Mutations in a minibinder against a bacterial DUF433 domain-containing protein

Target, the DUF433 domain-containing protein: MVQATEHIYIVRDDAILGGEPIIRGTRTPVRAIVESWRMGAAPEEIPQGLPHLTLAQVFDALSYYLEHQSEVNSYIERNRIPEELIDSV

Starting minibinder: MSEKEIEKEEKRRRKEAKKIFKKLLKKYGVTAKDIKKAIKKHPKQALFYLSNALFDPDTVETYFSLLLRLIRR

Backbone model:
């Protein structure tokens, strides 16, 4: 079931990532946008790596994050891959 | 679900993610050499995206797309 949030482009879909916040109509979670931004990508650069997204959607995801930091940070931490696994890729 | 069943399911999901990742490599003509070059040029970003692309079948496309941008940069 798709559940709207207060942000026009941000929804939850129980079938996608267990209901994690995603961009409406995509499988792209808000946390992926936040992760890219934290690693130094400007908001304008993020659609270059996620070309199915508009800049409006990117800013909406960042706005959602700024209002829901605990939630999104929790998703980032739950999905954090241990450094030893990264080194062995 | 028992601890053994959880581990088996996680292994299965990683195998599924790897399958999708391999299909995307073929679709976009990306080689192991391309990935190694991206890791050398952008070690933190490329390793992060690569690792996440191989971890969860639900997000393979997202992290592959982010990795591909680094490869083509």
């Amino acid at each position: 079931m798709v559940q709207a949030t207060e942000h026009i482009y941000i929804v939850r879909d129980d079938a996608i990532l267990g209901g994690e916040p995603i961009i409406r109509g995509t499988r792209t979670p808000v946390r992926a946008i936040v992760e890219s931004w934290r690693m130094g990508a400007a908001p304008e650069e993020i659609p270059q790596g996620l070309p199915h997204l508009t800049l409006a959607q990117v800013f909406d995801a960042l706005s959602y994050y700024l209002e829901h930091q605990s939630e999104v940070n929790s998703y980032i931490e739950r999905n954090r891959i241990p450094e030893e696994l990264i080194d062995s890729v | 679900m028992s601890e053994k069943e959880i581990e088996k399911e996680e292994k299965r999901r990683r195998k599924e993610a790897k399958k999708i990742f391999k299909k995307l490599l073929k679709k976009y003509g990306v080689t192991a050499k391309d990935i190694k070059k991206a890791i050398k040029k952008h070690p933190k970003q490329a390793l992060f995206y690569l690792s996440n692309a191989l971890f969860d079948p639900d997000t393979v496309e997202t992290y592959f797309s982010l990795l591909l941008r680094l490869i083509r940069r």

All structures and binding effects here were computed, and only experiments could confirm them.

1. With Y49T+D58V, the binder was predicted to bind far worse than the starting design. Its Y49, on helix 3, had hydrogen-bonded to target S36 and rested against M39. Its D58, on helix 4, had touched target L17 and formed a salt bridge with R27. Threonine shortened the first side chain and valine removed the second's charge, but the candidate could not be placed reliably, so its contacts were unknown.

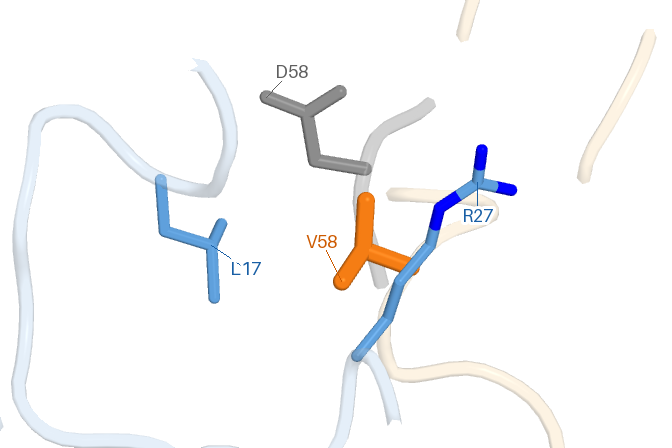
Binder mutation D58V near target L17 and R27, with the old side chain gray, the new one orange and target residues blue. In every panel, a dashed line is a polar contact in that particular model; a bond that most other predictions lack is treated as absent in the text.

2. Q45M+L54Y, both on helix 3, underperformed the starting design in silico. Binder Q45 had lain against target M39, while binder L54 had only grazed target V89. No dependable binding geometry emerged, leaving it unclear whether the nonpolar methionine or the bulkier tyrosine was at fault.

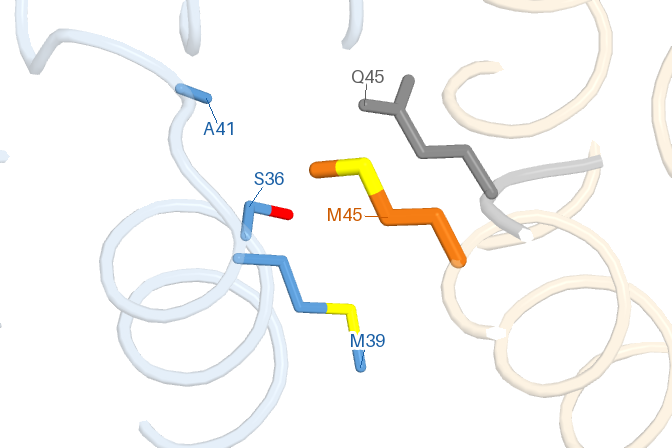
Binder mutation Q45M beside target S36, M39 and A41.

3. R69Y, on helix 4, improved the modelled interface and gave a new running best. The arginine had hydrogen-bonded to target Q48 and lain against Q48 and G49. Tyrosine kept these contacts and added packing and a hydrogen bond with target E45, which also gained a salt bridge to binder R73. A broad ring with a polar tip seemed to suit this target helix.

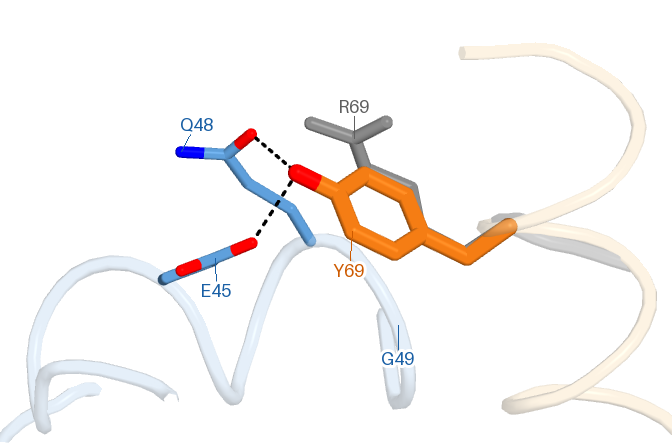
Binder mutation R69Y with target E45, Q48 and G49.

4. L50M+L66H made the modelled interaction much weaker. Binder L50, on helix 3, had touched target V89, and binder L66, on helix 4, had covered target G49 and L50. Polar histidine may have suited that nonpolar patch poorly, but the placement was uncertain and neither mutation was tested alone.

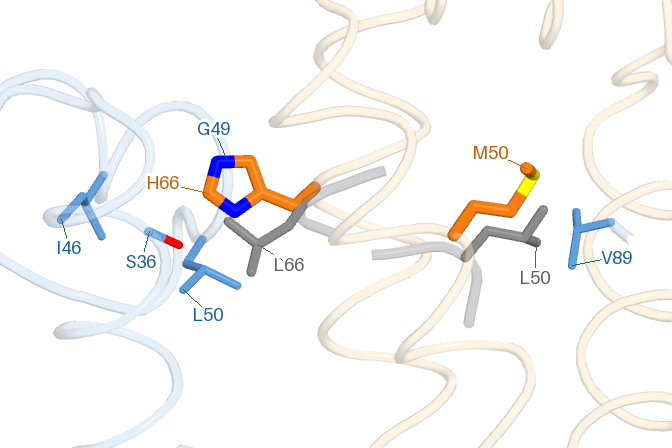
Binder mutations L50M+L66H among target S36, I46, G49, L50 and V89.

5. Q45K+F55K was predicted to bind more tightly, and both helix 3 mutations were carried forward. Binder K45 still leaned on target M39, while K55 exchanged the ring's contact with target I81 for a hydrogen bond to the N79 backbone. Lysine's long hydrocarbon stem and terminal amine allowed both roles. Elsewhere, binder L47 settled against target I86 and V89 as binder L50 and L54 left V89. Binder D58 reached target I16, and binder Y49 lost its bond to target S36.

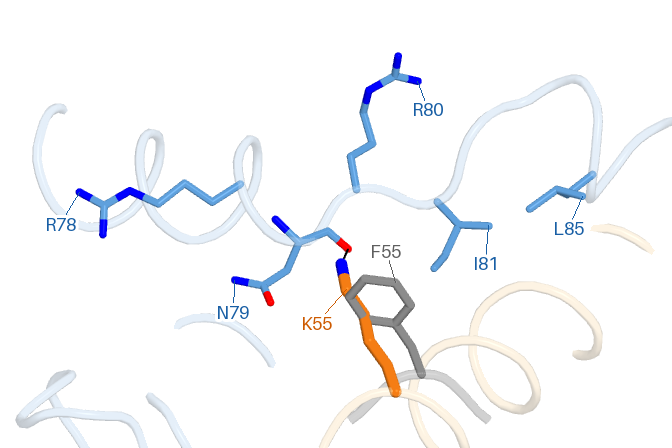
Binder mutation F55K near target R78, N79, R80 and I81.

6. Under I39Y+D58T, the modelled interface deteriorated sharply. Binder position 39, on helix 2, previously had no consistent partner and now reached target V89. Binder T58 stayed against target L17 and R27, bonding to R27 through its own backbone, but gave up the salt bridge, the I16 contact and a hydrogen bond to the L17 backbone. Those losses plausibly outweighed the added packing.

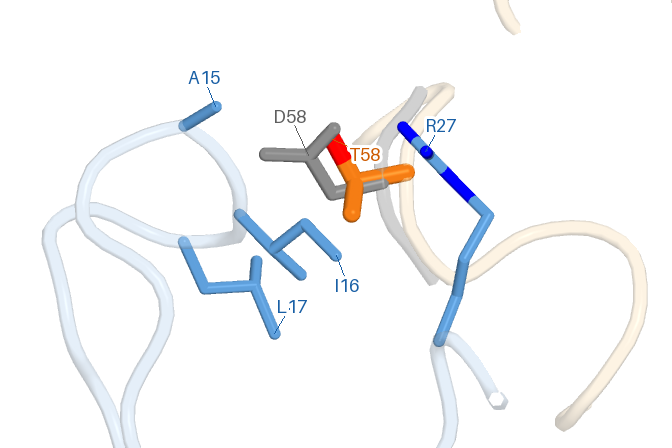
Binder mutation D58T with target I16, L17 and R27.

7. S51T left predicted binding essentially unchanged, so the running best kept serine. Both side chains sat against target I81 from helix 3, and threonine's extra methyl group was apparently accommodated without benefit.

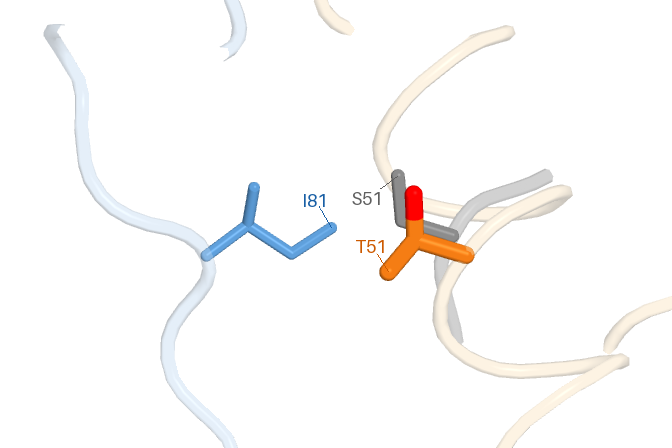
Binder mutation S51T next to target I81.

8. The N52S+D58N candidate was predicted to bind much more weakly. On helix 3, binder N52 had brushed target R31, N79 and I81, whereas the shorter serine held no lasting contact. Binder N58 still touched target L17 but offered R27 a neutral hydrogen bond in place of the salt bridge, and it no longer engaged I16 or bonded to the L17 backbone. Either change could have contributed.

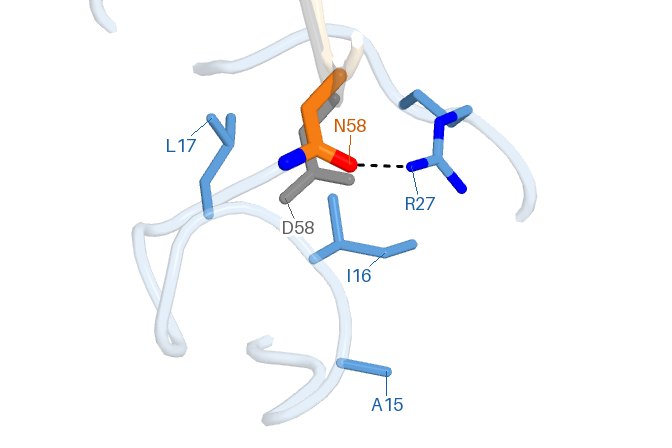
Binder mutation D58N beside target I16, L17 and R27.

9. K55W+D58W underperformed the running best in silico. Binder W55 lay against target I81 and P82 instead of bonding to the N79 backbone. Binder W58 covered target I16, L17 and R27 without aspartate's polar links. Binder Y49 regained its bond to target S36, but binder L47 left target I86, and binder T62 lost a hydrogen bond to target T28. The large rings may have shifted their neighbours.

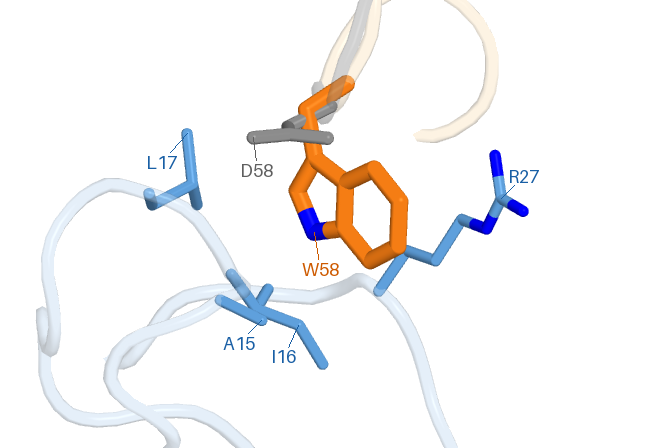
Binder mutation D58W near target I16, L17 and R27.

10. With D56V+T62I, the modelled interaction became far weaker. Binder D56, in a loop, had only skimmed target L17, while binder T62, on helix 4, had hydrogen-bonded to target T28. Isoleucine's lack of a hydroxyl was a possible cause, though there was no trustworthy model of the complex to check.

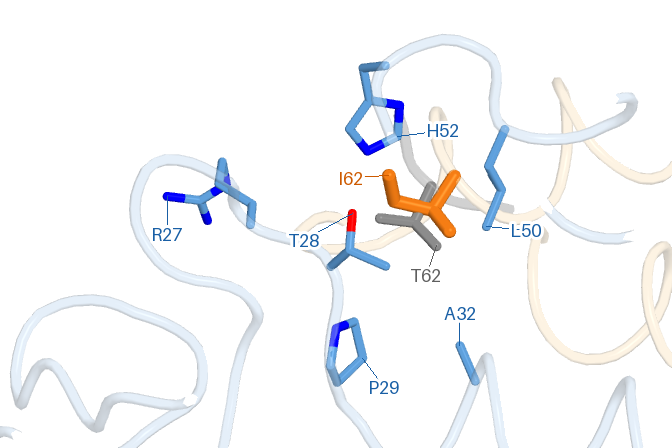
Binder mutation T62I among target R27, T28, P29 and A32.

11. Y63N was predicted to bind far worse. From helix 4, the tyrosine had hydrogen-bonded to target R31 and E35 while resting on A32. The candidate had no reliable bound position. Asparagine, although polar, probably lacked the reach and ring surface to do the same work.

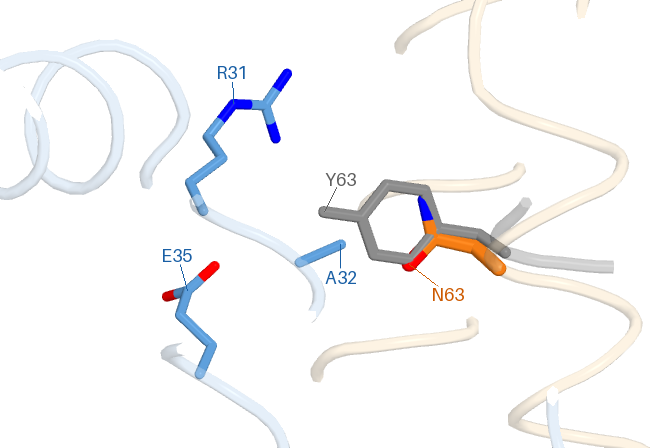
Binder mutation Y63N with target R31, A32 and E35.

12. Y69L weakened the modelled interaction. Leucine preserved the packing against target Q48 and G49 but could not supply the hydrogen bonds to E45 and Q48. This single mutation suggested that tyrosine contributed more than nonpolar bulk.

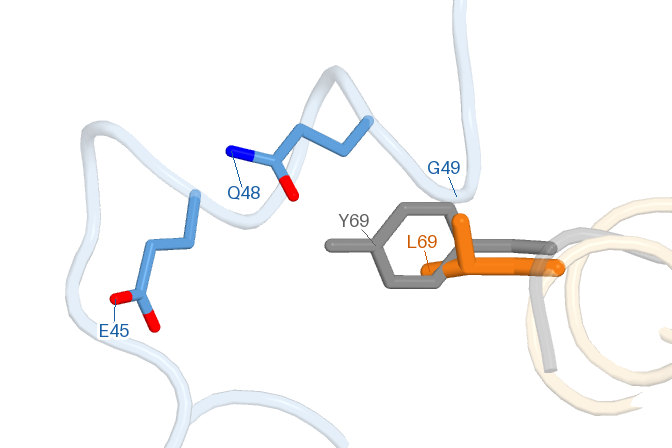
Binder mutation Y69L beside target E45, Q48 and G49.

13. In silico, Y49L+Y69F underperformed by a wide margin. Binder L49 scarcely reached target M39, where the tyrosine had packed. Binder F69 stayed against target Q48 and G49 but, without a hydroxyl, lost the bonds to E45 and Q48. That echoed Y69L, although the thinner contact at position 49 may have shared the blame.

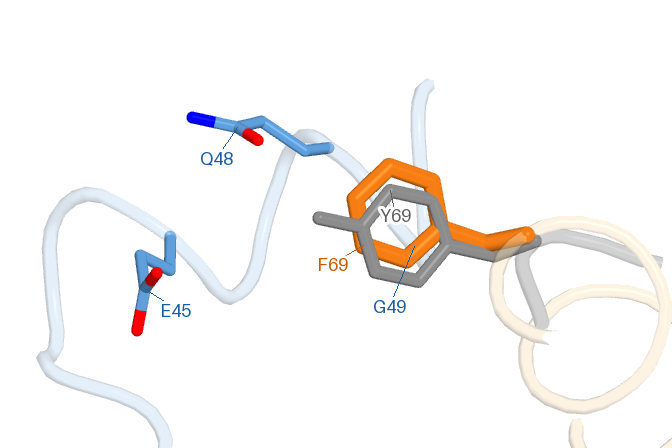
Binder mutation Y69F near target E45, Q48 and G49.

14. L47Q+Y63N caused the modelled interface to deteriorate severely, leaving no credible arrangement of the complex. Polar glutamine replaced a leucine that had faced nonpolar target I86 and V89, and the tyrosine serving target R31, A32 and E35 was again missing. Since Y63N alone had been very damaging, the cost of L47Q could not be judged.

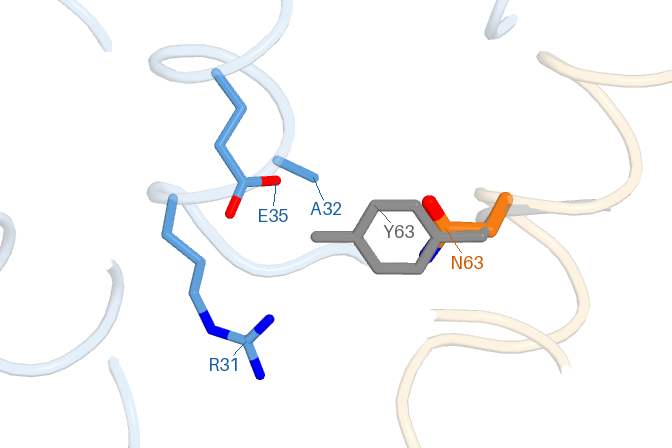
Binder mutation Y63N, overlaid on the earlier design's pose, with target R31, A32 and E35.

15. For D58N+Y63T, much weaker binding was predicted. The pair removed the charge that had met target R27 and the tyrosine that had bridged target R31 and E35. New contacts could not be assigned with confidence, but the result was consistent with a need for tyrosine's reach at binder position 63.

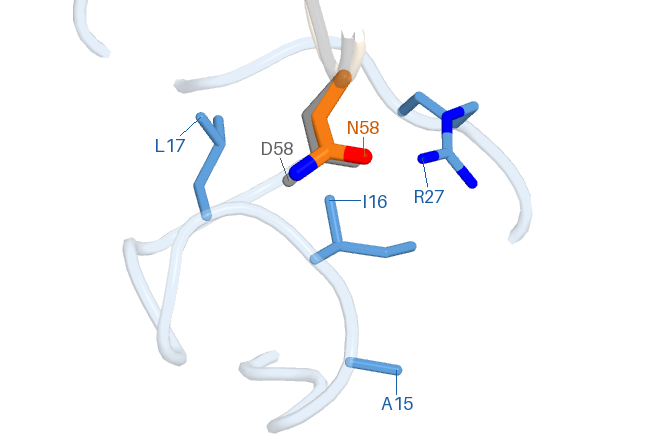
Binder mutation D58N, overlaid on the earlier design's pose, with target I16, L17 and R27.

16. N52Q+D58F outperformed the running best in silico and replaced it. Longer by a methylene, binder Q52 turned glancing contacts into hydrogen bonds with target R31 and the N79 backbone. Binder F58 surrendered aspartate's polar links but spread across target I16, L17, I22 and R27. Binder T62 also gained packing against target T28 and a bond to the R27 backbone. The salt bridge thus appeared replaceable in this combination, though neither mutation could be credited alone.

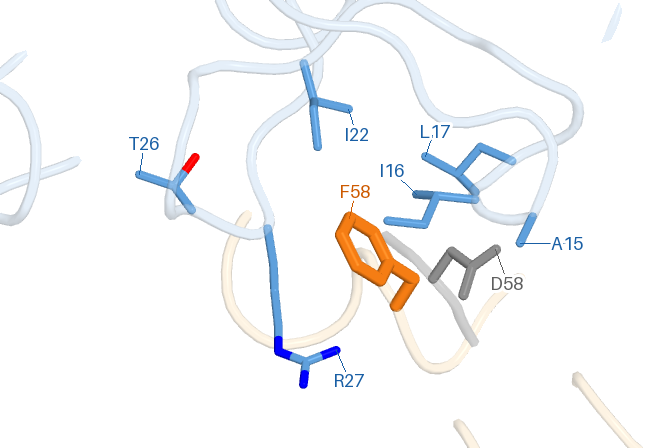
Binder mutation D58F among target I16, L17, I22 and R27.

17. F48E+S65Y was predicted to bind far worse than the running best. On helix 3, binder F48 had covered target E35 and M39. Glutamate reached target I81 and bonded to its backbone, but brought a probably repulsive negative charge near E35. On helix 4, bulky Y65 lost serine's bond to the target G49 backbone and made only faint contacts. Although binder Q52 gained packing against target N79, binder L66 left target G49, and binder R73 lost its salt bridge to target E45.

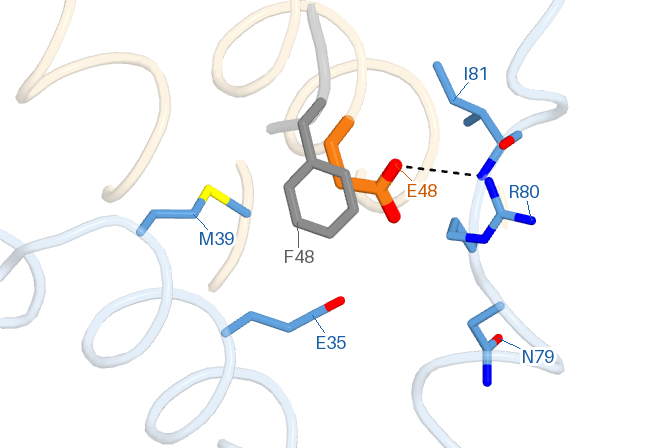
Binder mutation F48E near target E35, M39, N79 and I81.

The best design overall was candidate 16, which carried Q45K+N52Q+F55K+D58F+R69Y. It had a confidently modelled interface and was predicted to bind far better than the starting design.

Its sequence: MSEKEIEKEEKRRRKEAKKIFKKLLKKYGVTAKDIKKAIKKHPKKALFYLSQALKDPFTVETYFSLLLYLIRR

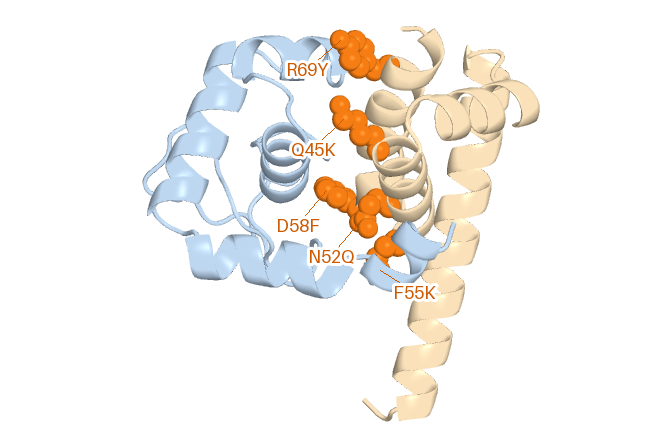
The whole final complex, with the target pale blue, the binder pale orange and side chains that differ from the start as orange spheres.

Against this target, the predictions favored an interface carried by binder helices 3 and 4. The clearest evidence, from single mutations, supported tyrosines that combined packing with hydrogen bonding: Y63 against target R31, A32 and E35, and Y69 against target E45, Q48 and G49.

Paired mutations gave less certain guidance. They favored lysines at binder positions 45 and 55, and glutamine at 52 together with phenylalanine at 58, facing the target's nonpolar I16, L17 and I22. The best model also retained hydrophobic or aromatic packing from binder L47, F48, Y49 and L66, small hydroxyl side chains at T62 and S65, and a positive R73 opposite target E45.

The predictions argued against shortening either key tyrosine or removing its hydroxyl. More tentatively, they disfavored negative charge beside target E35, bulk at binder position 65, paired tryptophans at 55 and 58, and small neutral residues at 58 that offered neither aspartate's charge nor phenylalanine's surface.